Designing a helical minibinder against an archaeal acylphosphatase

The starting design was a 70-residue helical minibinder that had no reliably predicted position on its target, the acylphosphatase of a Candidatus Aenigmatarchaeota archaeon. Every structure and every gain, loss or tie described here was a computational estimate, not a measurement.

Target sequence: MEGKESTIKAGYEKTRAHVVITGRVQGVFFRSTLRSKAKLYEIRGWTRNRQDGSVEALFEGDPDRVQKMITFCWEGPPGAEVDNVDVEYKKPRMDLTGFEIKH

Starting binder sequence: MTIEEKMQLINKRVVEAAREIGVKNKRPIAGALAKAFEMLISKGESIDEIIKAIKEQFKEYKKRKEAENQ

Predicted structure:
Amino acid sequence: MEGKESTIKAGYEKTRAHVVITGRVQGVFFRSTLRSKAKLYEIRGWTRNRQDGSVEALFEGDPDRVQKMITFCWEGPPGAEVDNVDVEYKKPRMDLTGFEIKH
Amino acid sequence: MTIEEKMQLINKRVVEAAREIGVKNKRPIAGALAKAFEMLISKGESIDEIIKAIKEQFKEYKKRKEAENQ
């Protein structure tokens, strides 16, 4: 409807971020919560538990939405005790089709 | 400097500022990161201005916590 003015905002580049979350972060529904928020924010990527006890994720989407995902990683779901969030920003590839939990 | 490089640097410096000032609670850190990226993305402020504001926010948080213990 108001497409002309709205599409000006769509010109922003996407952001891709690789994240490792450390602390007491497994077994607290971190991955399922990240997937729910990723759907809400139209974030593509994945998340998985690592053998060292951390949660790993990849987020790709609008810069402000990716930042909201990272901000949540610091908070964590109820029951989580987040010690650190290590973030590496990468070049967008736009090669992802959804947000999945990897095993 | 690309937007990715700015975001990386802000993330690093906010976490370092929290450690230096003695803010260990995750909620003030998460709030500071959200504010810092809003300042960068929405207002285009320089990284130095952003970090200065975040450090002031952390110092005020500590003052409130110390006053609560008095």

Each mutant was made from, and compared with, the best design up to that point, called the template. Substituted residues always belong to the binder, and the residues they touch belong to the target.

The first mutant combined Gln8Arg in helix 1 with Arg27Glu/Leu33Val in helix 2. With the binder unplaced, the old residues had no assignable contacts. The model said that these substitutions weakened the interface. The mutant could not be placed either, so no contacts explained the loss, and it was set aside.

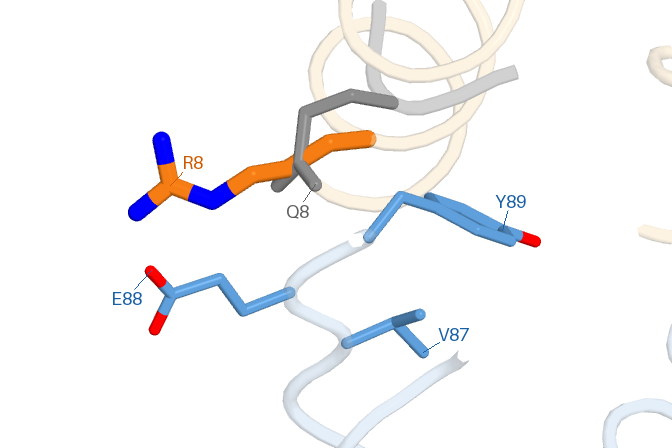
Gln8Arg is shown with target Val87, Glu88 and Tyr89, with the old side chain gray, the new one orange and target residues blue, as in all close-ups. Throughout, dashed lines are the polar contacts of just the one model drawn; the description keeps to bonds found in a majority of the models.

Ile3Leu changed a residue near the start of helix 1, again with no known contacts. It was a predicted improvement and became the template. The binder now took a definite position, with Leu3 against target Pro63. Leucine and isoleucine differ only in branching, so a better fit of shape was a plausible reason.

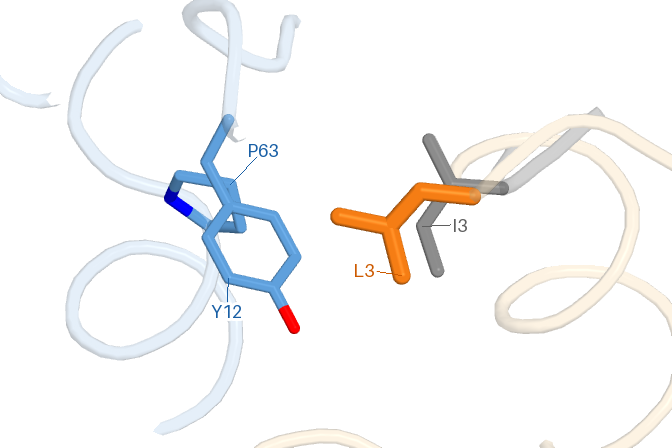
Ile3Leu is shown with target Tyr12 and Pro63.

Phe37Asp replaced a helix 2 ring that rested on target Gln67. It was judged likely to be highly detrimental to binding. The binder lost its defined position, perhaps because a short, charged side chain covered less surface and was costly to withdraw from water. Phe37 was retained.

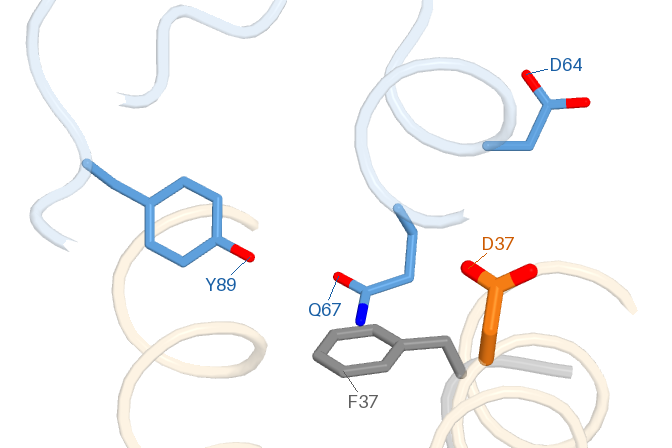
Phe37Asp is shown with target Asp64, Gln67 and Tyr89.

Asn11Tyr altered a helix 1 residue that lay against target Val87. The binder bearing it was predicted to stick far better than the template, and took its place. Tyr11 packed against Ile70, Trp74, Val87 and Tyr89, and hydrogen bonded to Trp74 and the backbone of Val85, although binder Val15 lost touch with Trp74. Tyrosine probably suited this spot between a target helix and strand because its ring could cover nonpolar surface while its hydroxyl found polar partners.

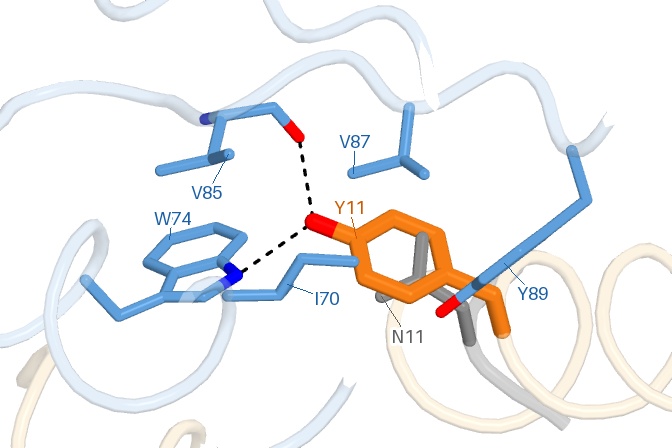
Asn11Tyr is shown with target Ile70, Trp74, Val85, Val87 and Tyr89.

Lys26Tyr/Arg27Lys/Ile41Trp changed helix 2. Lys26 had touched target Val82 and hydrogen bonded to its backbone, Arg27 had formed a salt bridge with Glu75, and Ile41 had lain against Pro63 and Asp64. The computed consequence was weakened binding, and the template stood. Tyr26 met Trp74 and Glu75, Lys27 found no stable partner, and Trp41 touched only Pro63. Binder Val15 and Ala30 gained contacts, while Leu3, Met7 and Leu33 lost some. The missing polar links may have mattered, but no substitution could be blamed individually.

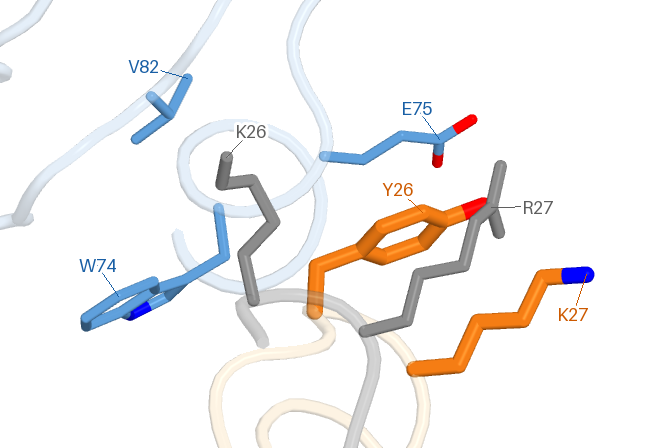
Lys26Tyr and Arg27Lys are shown with target Trp74, Glu75 and Val82.

Leu3Asn/Glu4Asp/Tyr11Leu changed helix 1, where Leu3 touched target Pro63, Glu4 lay along Lys90 and Lys91, and Tyr11 bridged Trp74 and the Val85 backbone. Predicted affinity went sharply down, and the mutant was dropped. No dependable binding arrangement remained. Leucine could not supply the hydrogen bonds of tyrosine, a likely contributor, though the other substitutions may have shared the blame.

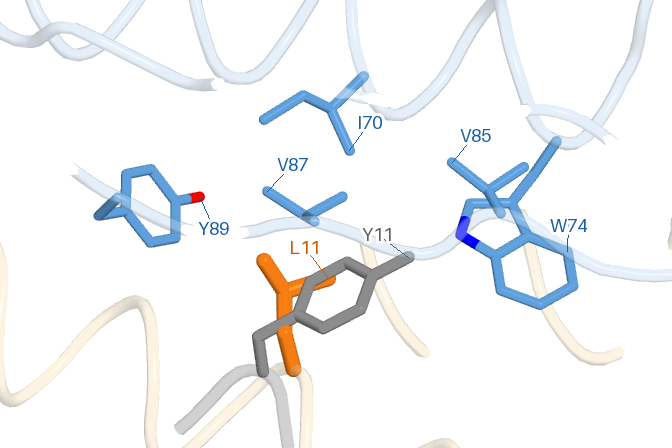
Tyr11Leu is shown with target Ile70, Trp74, Val85, Val87 and Tyr89.

Glu4Tyr on its own replaced the helix 1 residue lying along target Lys90 and Lys91. According to the model, it left the interface about as strong as before. Tyr4 kept both neighbors and added Tyr89, which suggested that a negative charge was not essential here and that extra contact need not help. The template kept Glu4.

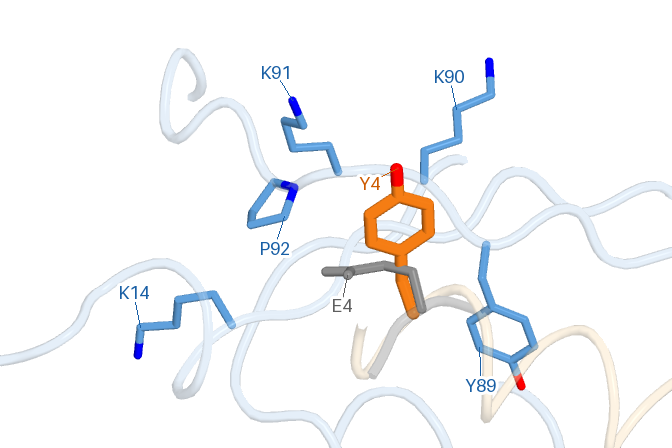
Glu4Tyr is shown with target Lys14, Tyr89, Lys90, Lys91 and Pro92.

The next mutant was Leu3Val/Gln8Asp/Phe37Met. Leu3 had touched target Pro63 and Phe37 had touched Gln67, while Gln8, in helix 1, had packed against Tyr89 and hydrogen bonded to the backbones of Val87 and Tyr89. The set was a large predicted improvement and became the template. The binder shifted, bringing Val3 to Tyr12 and Met37 to Tyr89, while Asp8 kept the Tyr89 packing and backbone bond. Binder Glu4 gained Tyr89, Val15 regained Trp74, Ala30 reached Thr71, and Met7 left Pro63. Smaller or more flexible side chains may have let the helices settle more snugly, but the credit belonged to the combination.

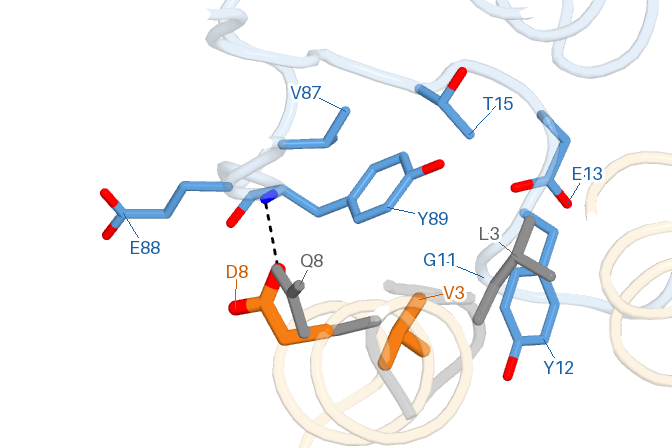
Gln8Asp and Leu3Val are shown with target Gly11, Tyr12, Glu13, Thr15, Val87, Glu88 and Tyr89.

Leu33Gln replaced a helix 2 residue packed against target Trp74. It was rated as probably very harmful to binding and was not kept. Gln33 hydrogen bonded to Trp74, but binder Val15 lost that ring, Met7 lost Thr15, and Ile41 lost its backbone hydrogen bond to target Lys9. A polar link was apparently a poor exchange for leucine's nonpolar cover of the tryptophan.

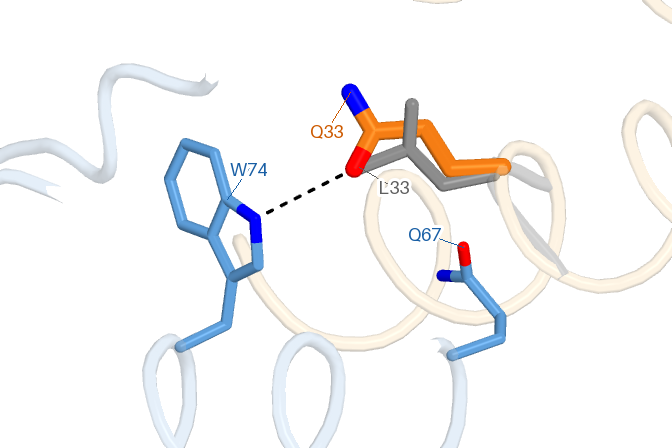
Leu33Gln is shown with target Gln67 and Trp74.

In Glu4Arg/Ile29Val/Leu33Lys, the old glutamate had touched target Tyr89, Lys90 and Lys91, and both helix 2 residues had rested on Trp74. This binder was expected to stick far worse than the template and was discarded. Its position became uncertain. Arginine beside lysines could have been repelled, and the other substitutions reduced the nonpolar surface offered to Trp74, but this mutant could not separate those effects.

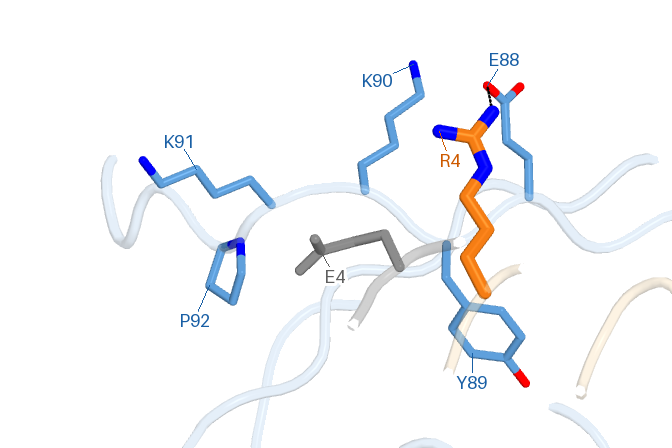
Glu4Arg is shown with target Glu88, Tyr89, Lys90, Lys91 and Pro92.

Val3Ile/Lys26Phe/Ser42Gly came next. Val3 had touched target Tyr12, Lys26 had packed against Trp74 and hydrogen bonded to the Val82 backbone, and Ser42, in helix 2, had only grazed Thr7 and Lys9. The modelled result was much weaker binding, so the template stayed. Ile3 kept Tyr12, Phe26 met Trp74 and Glu75, and Gly42 made no lasting contact. Binder Arg19 gained a hydrogen bond to Asn84, but Met7, Ala30 and Ile41 lost contacts. Phenylalanine could not donate lysine's hydrogen bond, and glycine tends to loosen helices, so either may have contributed.

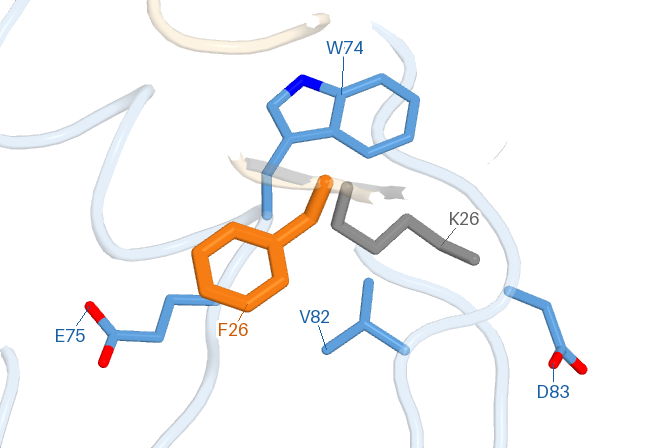
Lys26Phe is shown with target Trp74, Glu75, Val82 and Asp83.

Glu4Asp/Met7Leu/Tyr11His returned to helix 1. Glu4 had lain along target Tyr89, Lys90 and Lys91, Met7 had touched Tyr12, Thr15 and Tyr89, and Tyr11 had packed against Val87 and Tyr89 while bonding to Trp74 and Val85. Computed affinity fell steeply, and the mutant was rejected. The model could no longer place the binder with certainty. Histidine may have been too short to reach tyrosine's partners, although both mutants lacking Tyr11 since its introduction also carried Glu4Asp, leaving the cause open.

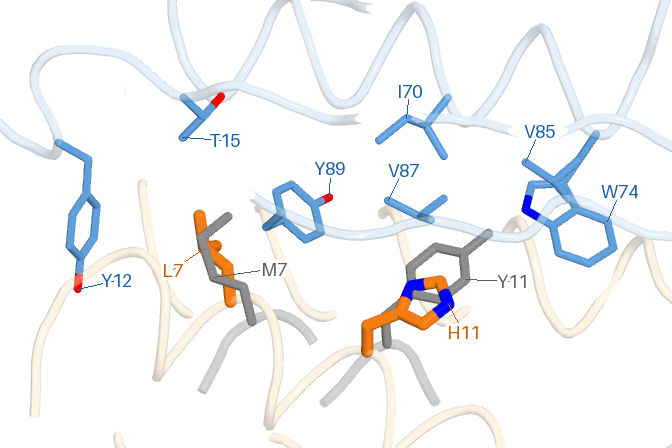
Tyr11His and Met7Leu are shown with target Tyr12, Thr15, Ile70, Trp74, Val85, Val87 and Tyr89.

Asp8Lys/Ala34Val/Leu40Phe altered the aspartate bonded to the backbone of target Tyr89, along with helix 2 residues touching Gln67 and Tyr12, respectively. The model indicated a greatly weakened interface, and the template was unchanged. Lys8 lay against Glu88 without the backbone bond, Val34 only brushed Gln67 and Thr71, and Phe40 had no consistent partner. Binder Arg19 bonded to Asn84, but Met7 and Ile41 lost contacts. The lost bond and the bulkier side chains were both plausible causes.

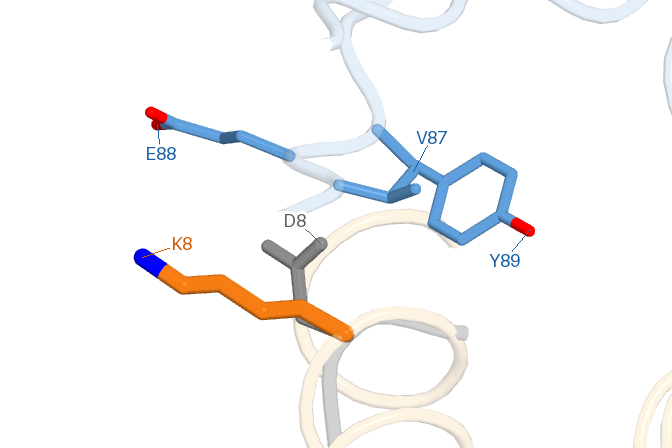
Asp8Lys is shown with target Val87, Glu88 and Tyr89.

Ala30Asp changed a small helix 2 residue nestled against target Thr71 and Trp74. It was a large predicted regression and was not adopted. The binder had no trustworthy placement, probably because a space suited to a methyl group could not accommodate a larger, charged one.

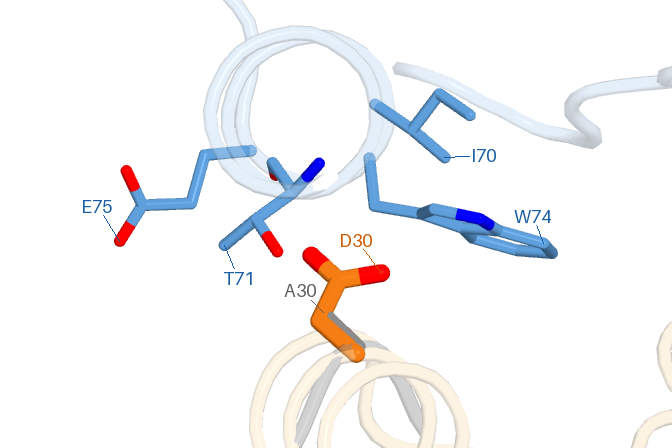
Ala30Asp, laid onto the template's pose, is shown with target Ile70, Thr71, Trp74 and Glu75.

Glu4Tyr/Lys26Ile/Leu40Phe replaced the binder's contacts with target Tyr89, Lys90 and Lys91, with Trp74 and Val82, and with Tyr12, respectively. The set appeared likely to be strongly detrimental to binding and was abandoned. Tyr4 kept the same neighbors, Ile26 met Trp74 and Glu75 without the Val82 bond, and Phe40 again lacked a stable contact. The binder shifted, with its Val3 and Met7 reaching Pro63 while Ala30 and Ala34 came off the target helix. Glu4Tyr had been neutral on an earlier template, so suspicion fell mainly on the other substitutions.

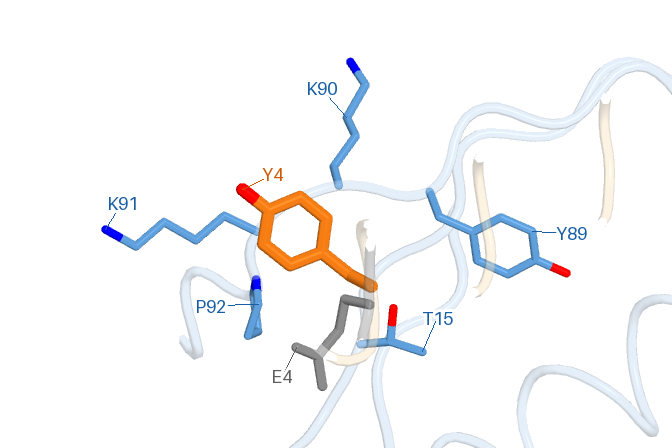
Glu4Tyr is shown with target Thr15, Tyr89, Lys90, Lys91 and Pro92, with the old binder laid onto the new pose.

Leu33Lys alone replaced the leucine resting on target Trp74. This binder was predicted to hold on far less well than the template and was not kept. No reliable position emerged. As with glutamine, a polar end group seemed ill suited to this spot, and this substitution could have accounted for the loss in the earlier triple mutant containing it.

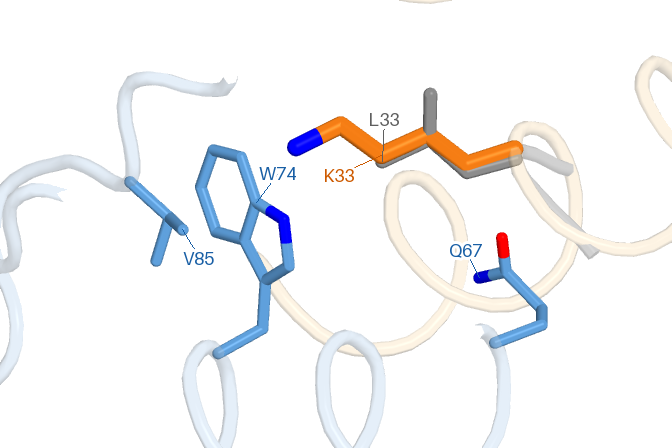
Leu33Lys, laid onto the template's pose, is shown with target Gln67, Trp74 and Val85.

The best design overall therefore differed from the start by Ile3Val/Gln8Asp/Asn11Tyr/Phe37Met. It was predicted to bind far better, through a confidently modelled interface.

Final binder sequence: MTVEEKMDLIYKRVVEAAREIGVKNKRPIAGALAKAMEMLISKGESIDEIIKAIKEQFKEYKKRKEAENQ

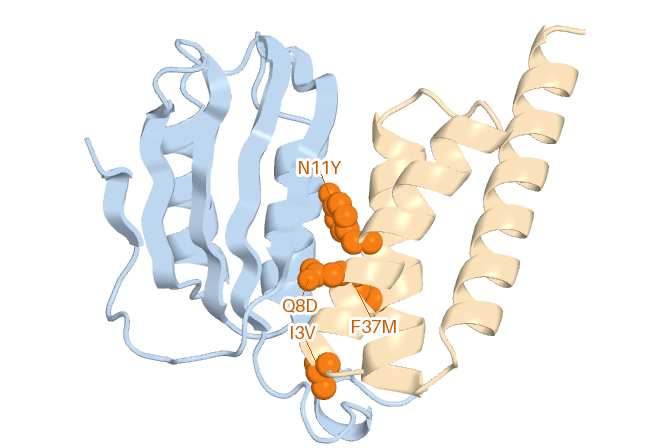
The final complex is shown with the target pale blue, the binder pale orange and the side chains that differ from the start as orange spheres.

The predictions favored a binder that gathered around target Trp74 and Tyr89. Single substitutions gave the clearest guidance, supporting tyrosine at binder position 11 for packing and hydrogen bonding, nonpolar leucine at 33 against Trp74, and small alanine at 30 against Thr71 and Trp74. Binder Val15 and Ile29 completed the nonpolar cover of the tryptophan, while Met7 and a nonpolar residue at 37, best seen with methionine, met Tyr89.

With less certainty, since they were changed only in combinations, the predictions favored binder Asp8 and Lys26 for hydrogen bonds to the target backbone, Ala34 against Gln67, and Val3, Leu40 and Ile41 around Tyr12. Position 4 tolerated glutamate or tyrosine when tested alone. The substitutions to avoid were aspartate at 30 or 37 and glutamine or lysine at 33, and, more tentatively, any that removed Tyr11 or Lys26 or put phenylalanine at 40.